The target is an EF-Tu/IF-2/RF-3 family GTPase from Streptomyces, possibly a single domain of it.

Target sequence: MEKPFLMSVEDVFCLQQGRMVMLTGRIERGRVRKGDEVEIVGLGVGATARVADIDASHVRIDEAGADMNVGVLLRGIAADAVERGHVLATPGSISAHACFAADITLKQVRV

Starting nanobody (VHH), numbered sequentially like the target: DVQLQASGGGSVQAGGSLRLSCVASQNILTFLVMGWYRQVPGSQRERVALITSGDTDYAGSVEGRFTISRDNAKNSIYLQMNNLKPEDSAVYYCRAGIRGSYWGQGTQVTVSS

Computed backbone of the complex, before any changes:
């Protein structure tokens, strides 16, 4: 069983006049795949979206794993609903309260 | 730290053209996104154009007149600005992102009627 996906959102880019957003960051654990459902988690937010595409190092790819710097492209999410400091994760794998504690937890589970 | 050097601004009459350049200190293929923003005094910076691995995107006010492009061999992006209007007058900044964003120094564009 693979680890649940987790990526801290470092930046947000609005594309296609707001119909698509790119969330950038480094994947902390797990893997994300084109077509996956993902959850945006943070204080005052909780939403699910489907991964439309993944961008890594100048190319679109179907799958990315831990330690990669990626842009995860999502449809159906307003760009102002996501900000730096939120996390993108496997649905149900992390709570909003855990986002505050996630910095401590991520340091402890890093291998 | 990433350094971005923007150039190519200047003064032109309405209807004219300018080409802006932004040279990066590292291989631009490592960035997830690059682009151009502009700012007039007293306003926030606004997005003008973005380029990713698979998309270009433009603000509605410049679509059809401006073209963003990339030259990997020169570690540069460009903004070709055609049919310039007085409302395009601003300081133009290049931006590059990998995990966060880096900004270049601005280059002034002034369009007279």
């Amino acid at each position: 069983m693979e680890k649940p996906f987790l990526m801290s959102v470092e930046d947000v880019f609005c594309l296609q006049q707001g119909r698509m957003v790119m969330l950038t960051g480094r994947i902390e654990r797990g893997r994300v795949r084109k077509g996956d459902e993902v959850e945006i988690v943070g204080l005052g937010v909780g939403a699910t979206a489907r991964v439309a595409d993944i961008d890594a190092s100048h190319v679109r790819i179907d799958e990315a794993g831990a330690d990669m710097n990626v842009g995860v492209l999502l449809r159906g999410i307003a760009a102002d609903a996501v900000e730096r400091g939120h996390v993108l994760a496997t649905p149900g794998s992390i709570s909003a309260h855990a986002c505050f504690a996630a910095d401590i937890t991520l340091k402890q589970v890093r291998v | 730290d990433v350094q971005l050097q923007a150039s190519g601004g200047g003064s032109v009459q309405a209807g004219g053209s300018l080409r802006l350049s932004c040279v990066a200190s590292q291989n631009i293929l490592t960035f997830l996104v690059m682009g151009w923003y502009r700012q007039v005094p007293g306003s926030q910076r606004e997005r003008v154009a973005l380029i990713t691995s698979g998309d270009t995107d433009y603000a509605g006010s410049v679509e059809g007149r401006f073209t963003i492009s990339r030259d990997n061999a020169k570690n540069s992006i460009y903004l070709q600005m055609n049919n310039l209007k007085p409302e395009d007058s601003a300081v133009y900044y290049c931006r590059a992102g990998i995990r966060g964003s880096y900004w270049g120094q601005g280059t002034q564009v002034t369009v007279s009627s």

All structures and outcomes described here come from model predictions, and none from experiment.

The first design combines L50R in CDR2 with I98V in CDR3 and is predicted to be damaging. In the parent sequence, Leu50 rests against target Phe13, while Ile98 only grazes target Thr24. The variant cannot be placed reliably on the target. Putting a charge at an aromatic contact is a plausible cause, although the two mutations are not separated.

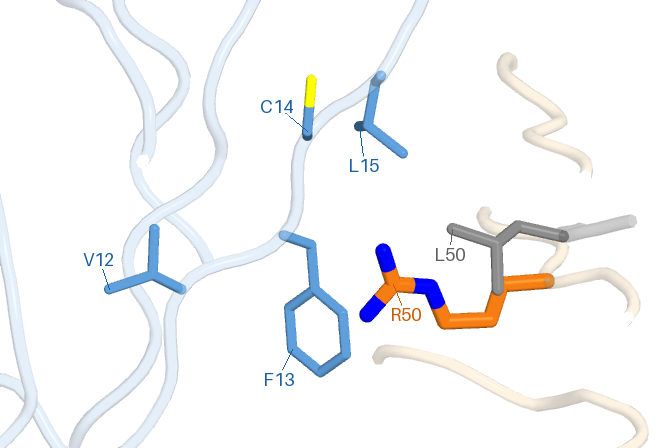
L50R near target Phe13 and Leu15, with the old side chain in gray, the new one in orange and target residues in blue. Only one of the repeated predictions is pictured each time, with dashes for its possible hydrogen bonds; the discussion ignores those that don't recur across predictions.

Pairing D57I in CDR2 with R99D in CDR3 is also predicted to be damaging, and the binding mode becomes uncertain. Asp57 lies against target Leu15 and hydrogen-bonds to the backbone of target Gln16, a bond isoleucine's side chain cannot make. Arg99 forms a salt bridge with target Glu10, which aspartate could repel. Either change may contribute.

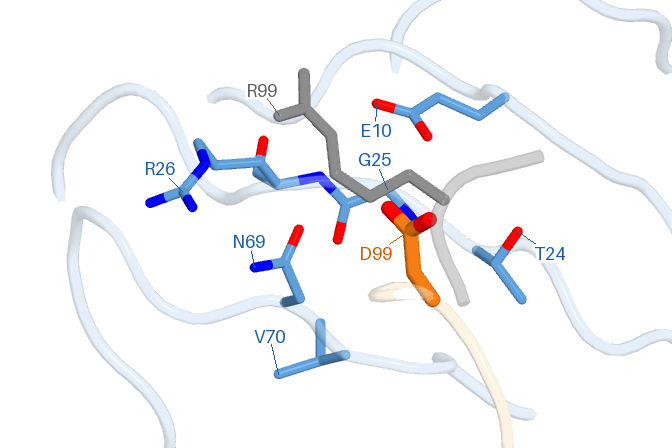
R99D beside target Glu10, Arg26 and Asn69.

For L32R alone, in CDR1, the prediction is damaging. Leu32 sits against target Thr24, Ala56 and Val70, and no dependable complex emerges with arginine. This small, largely nonpolar patch probably accommodates a long, charged side chain poorly.

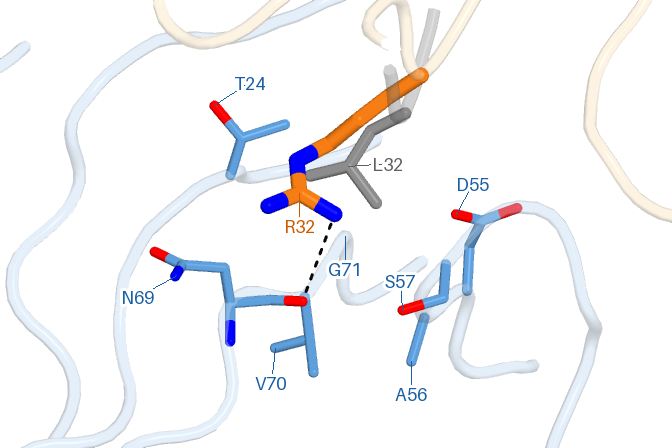
L32R with target Thr24, Ala56 and Val70.

L32Y together with S53P is predicted to be damaging, again without a well-defined complex. Tyrosine may be too large for the Leu32 site. In CDR2, proline removes the Ser53 hydroxyl that hydrogen-bonds to target Asp55 and Arg60, and it also restricts the backbone.

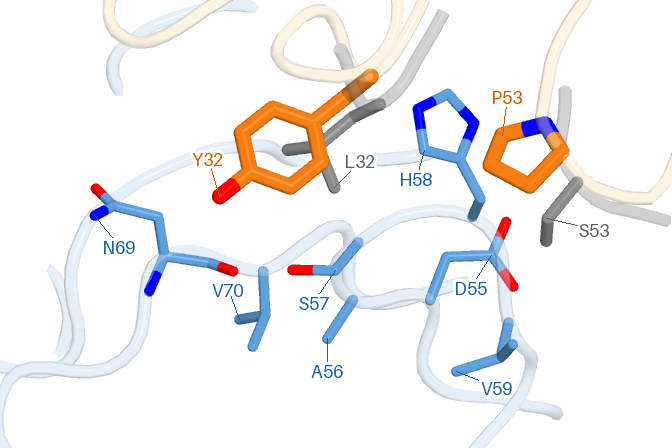
L32Y and S53P near target Asp55, His58 and Val70.

Two CDR3 mutations, R95W and S101R, are predicted to be tolerated, leaving the design level with the parent sequence. Trp95 keeps the contact with target Phe13 but gives up the salt bridge from Arg95 to target Asp11. Arg101 supplies that bridge in place of serine's hydrogen bond, so the positive charge appears simply to have moved. The pair is not retained.

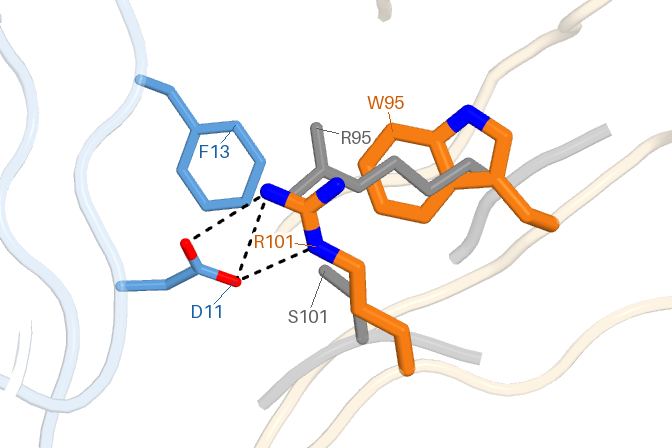
S101R and R95W with target Asp11 and Phe13.

D57L on its own is predicted to be severely damaging, with no reliable placement of the binder. Leucine could in principle lie against target Leu15, but like isoleucine it cannot hydrogen-bond to the target's Gln16 backbone. That polar link seems important in this parent sequence.

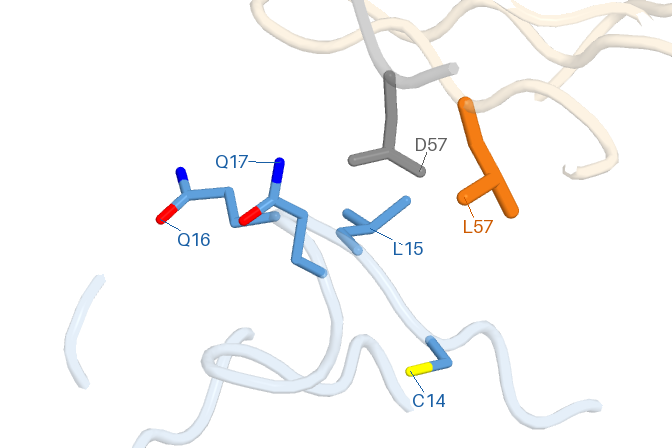
D57L next to target Leu15 and Gln16.

When R95W is combined with S101M, the design is predicted to be highly damaging and its binding mode is unresolved. It differs from the tolerated R95W/S101R design only at position 101. With Arg95 gone, methionine offers target Asp11 neither a charge nor a strong hydrogen bond, which suggests that this carboxylate needs a partner.

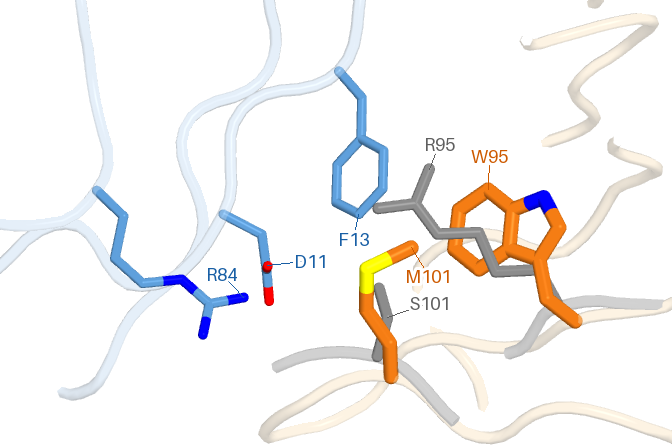
R95W and S101M near target Asp11, Phe13 and Arg84.

The CDR3 pair I98L and S101H is predicted to be tolerated, with no clear gain, and is not kept. Leu98 reaches target Asn69, whereas His101 loses serine's hydrogen bond and only skims target Glu10, Asp11 and Arg84. Arg95 is still present, which may make the bond from position 101 dispensable.

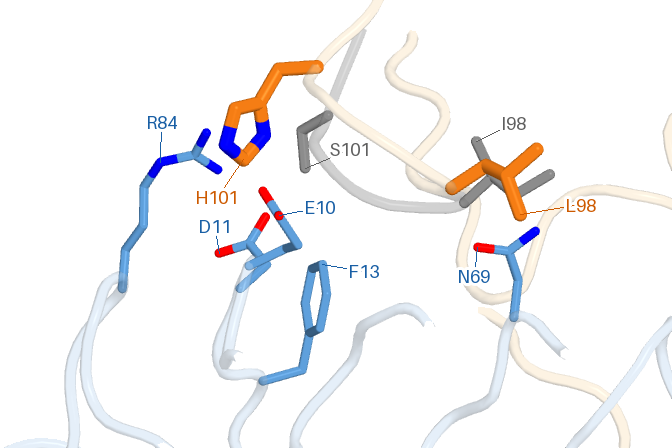
S101H and I98L with target Glu10, Asp11, Asn69 and Arg84.

A design carrying D55Y in CDR2 and G100N in CDR3 is likewise predicted to be tolerated. Binder Tyr55 trades a salt bridge with target Arg60 for contacts with target Leu15, Met20 and Leu73 and a hydrogen bond to target Asp53. Asn100 hydrogen-bonds to target Arg84, but the bridge from binder Arg99 to target Glu10 is lost. Gains and losses apparently cancel, and the parent sequence stands.

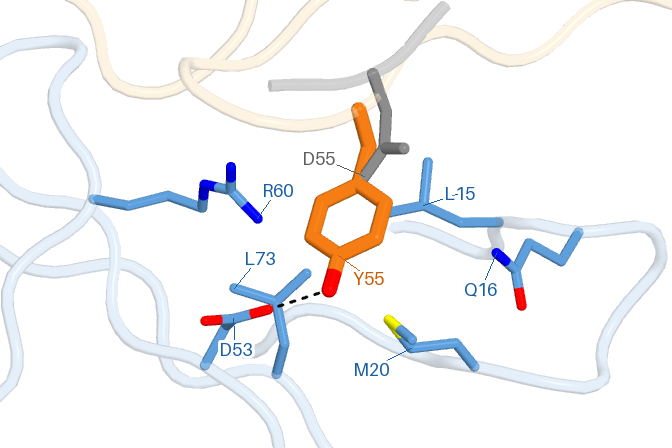
D55Y among target Leu15, Met20, Asp53, Arg60 and Leu73.

G54R in CDR2 with R99G in CDR3 is predicted to be advantageous. Gly54 hardly reaches target Arg60, whereas Arg54 lies along it, despite their like charges, and forms a salt bridge with target Asp53. Gly99 gives up the bridge to target Glu10 but removes a positive charge from beside target Arg26, and its backbone hydrogen-bonds to target Thr24. Either mutation could account for the gain, and both enter the new parent sequence.

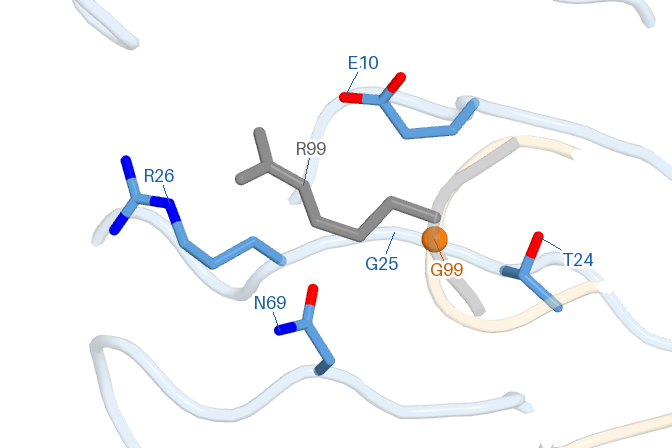
R99G near target Glu10, Thr24 and Arg26.

Introducing Y58E in CDR2 and R95G in CDR3 is predicted to be severely damaging, and no trustworthy complex results. Tyr58 only brushes target Gln17, while Arg95 engages target Asp11 and Phe13. Removing the arginine without a replacement is the likelier cause, though it is not isolated.

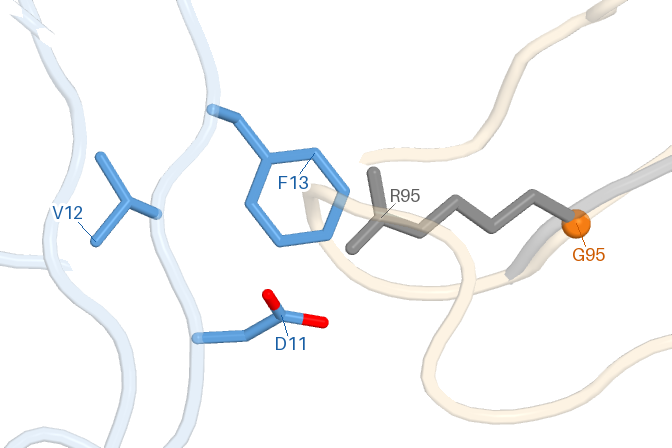
R95G near target Asp11 and Phe13, with the variant laid onto the earlier design's pose.

The single CDR3 mutation G97I is predicted to be highly damaging. Gly97 lies at the edge of target Phe13, yet Ile97 makes no stable contact. The binder shifts, separating its Leu50 from target Leu15, its Asp55 from target Arg60 and its Arg95 from target Phe13. The loop may depend on glycine's small size or backbone freedom.

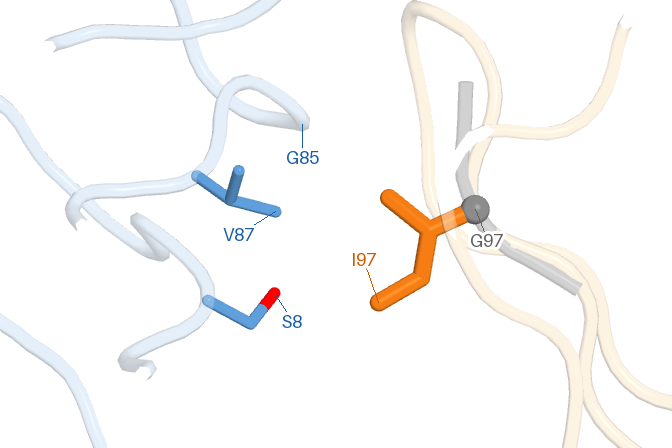
G97I with target Ser8, Gly85 and Val87, with the old binder laid onto the new pose.

Within CDR2, L50Q plus Y58L is predicted to be damaging. Gln50 hydrogen-bonds to the backbone of target Cys14 but loses leucine's contacts with target Phe13 and Leu15, and binder Thr52 also leaves Leu15. Position 58 stays marginal to target Gln17. The new hydrogen bond appears not to repay the lost nonpolar contact.

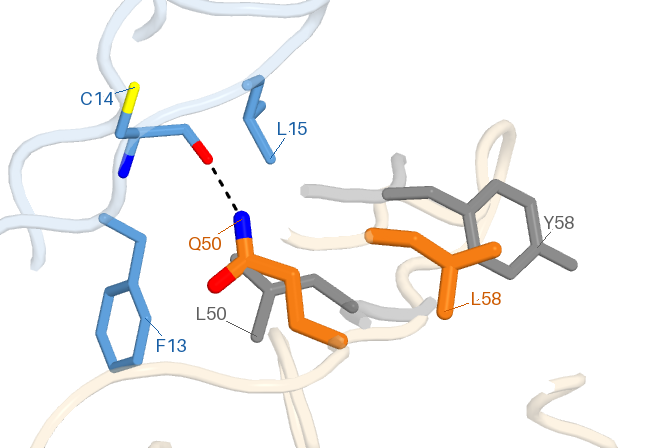
L50Q and Y58L, with target Phe13, Cys14 and Leu15.

For R54L with G97P, the prediction is severely damaging, and the binder has no settled position. Leu54 cannot keep the salt bridge to target Asp53, and proline stiffens CDR3 where isoleucine is already unfavorable. The change at position 97 could be sufficient, so this design says little about leucine at 54.

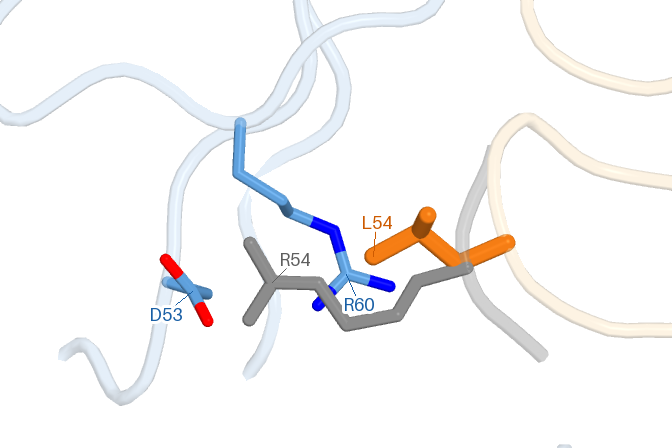
R54L beside target Asp53 and Arg60.

I98N is predicted to be tolerated, with essentially no effect, and is not adopted. Both side chains make only glancing contact with target Asn69, consistent with a peripheral position in this parent sequence.

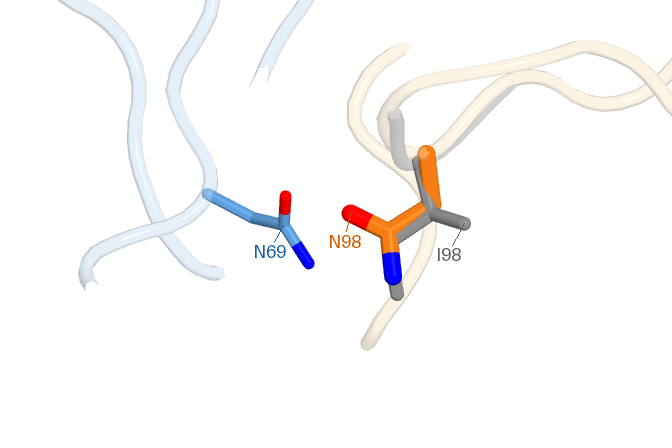
I98N next to target Asn69.

In CDR1, T30S with V33W is predicted to be advantageous. Trp33 keeps valine's contact with target Phe13 and extends to target Met22, while Ser30 just reaches target Ser57, where threonine had no stable contact. The binder shifts: its Leu29 gains a backbone hydrogen bond with target His58, its framework Arg47 meets target Phe13, and its Asp55 meets target Leu15. Binder Leu50 and Asp57 leave Leu15, and Asp57 loses its bond to target Gln16, so that link is replaceable. The larger aromatic surface is the probable, but not isolated, source of the gain. Both mutations are carried forward.

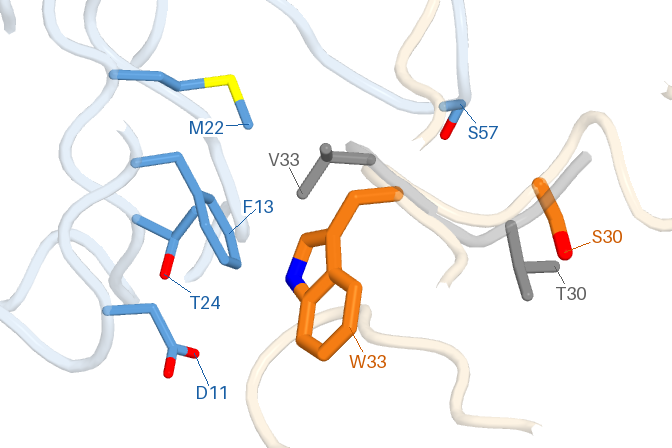
V33W and T30S with target Asp11, Phe13, Met22 and Ser57.

R54W alone is predicted to be advantageous. In the shifted parent sequence, Arg54 no longer bridges to target Asp53 but remains against the like-charged target Arg60. Trp54 spreads across target Leu15, Met22, Asp53 to Asp55, Arg60 and Gly71 to Leu73, and hydrogen-bonds to Asp53. Binder Trp33 gains a hydrogen bond to target Asp11, and the binder's Ser53 backbone gains one to target Arg60, while binder Asp55 loses one to target Gln16. The indole seems to suit a broad, partly nonpolar site with a carboxylate at its edge. This design becomes the parent sequence.

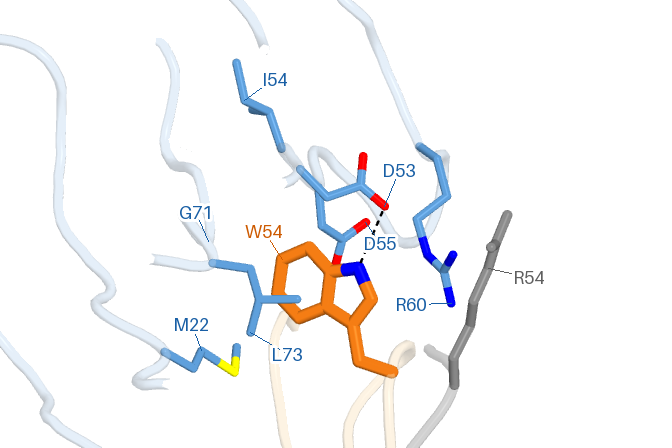
R54W among target Met22, Asp53, Asp55, Arg60, Gly71 and Leu73.

Combining L50Q with I98A is predicted to be highly damaging, and the complex is no longer well defined. The design removes both Leu50 from target Phe13 and Ile98 from target Asn69, which it now contacts more fully. The earlier result with glutamine points to position 50, but alanine may add to the loss.

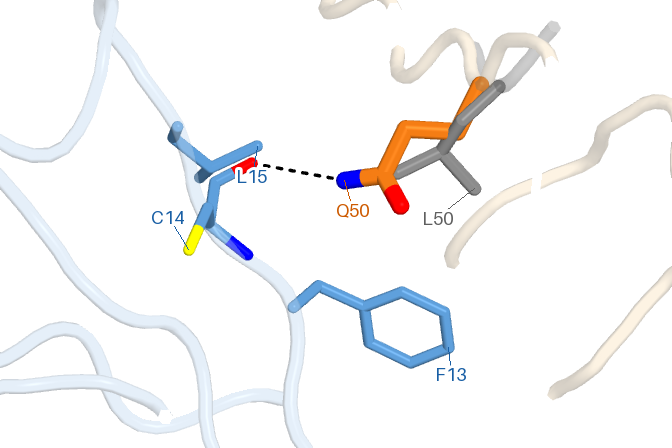
L50Q near target Phe13, Cys14 and Leu15.

L32T with S53T is predicted to be severely damaging. Thr32 keeps only target Val70, losing leucine's contacts with target Thr24 and Asp55. Thr53 still hydrogen-bonds to target Asp55 but loses the contact with target His58 and the backbone bond to target Arg60. Neighboring binder Trp54 also parts from target Arg60 and Val72, suggesting that these modest substitutions disturb a close fit.

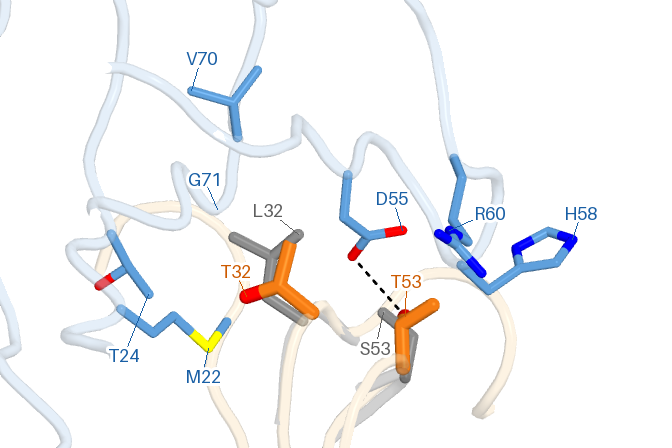
L32T and S53T with target Thr24, Asp55, His58, Arg60 and Val70.

The best design overall carries T30S, V33W, G54W and R99G. It is predicted to be far better than the starting nanobody, with a confidently modelled interface.

Final sequence: DVQLQASGGGSVQAGGSLRLSCVASQNILSFLWMGWYRQVPGSQRERVALITSWDTDYAGSVEGRFTISRDNAKNSIYLQMNNLKPEDSAVYYCRAGIGGSYWGQGTQVTVSS

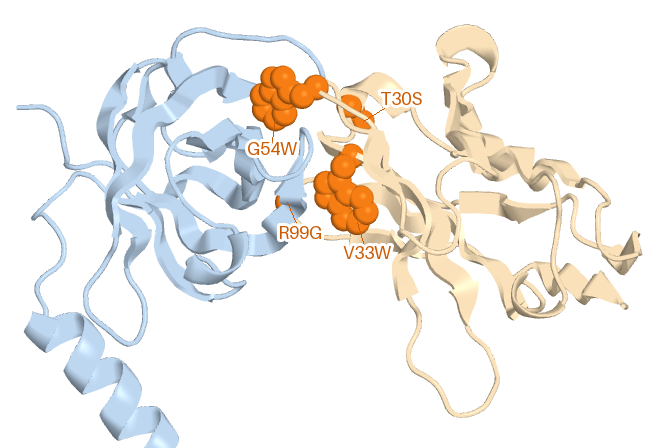
The final complex, with the target in pale blue, the binder in pale orange and side chains that differ from the start as orange spheres.

The predictions favor a binder that covers the target's exposed strands with large aromatic side chains that also donate hydrogen bonds. Tryptophan at binder position 54 has the clearest support, filling the site around target Leu15, Met22 and Leu73 while bonding to Asp53. Tryptophan at 33 plays a similar part at target Phe13 and Asp11. Around them, the models favor leucine at 50 against target Phe13, leucine at 32 against target Thr24 and Val70, and a small serine at 53 bonding to target Asp55 and Arg60. Binder Leu29 and Arg70 hold target His58.

Target Asp11 and the Gln16 backbone appear to need polar partners, although the partner can change: in the final model these are binder Trp33 and Asp55, rather than Arg95 and Asp57. A salt bridge to target Glu10 seems dispensable. The predictions argue against charged or polar replacements for Leu32 and Leu50, bulky or rigid residues in place of Gly97, and removing a polar anchor without supplying another.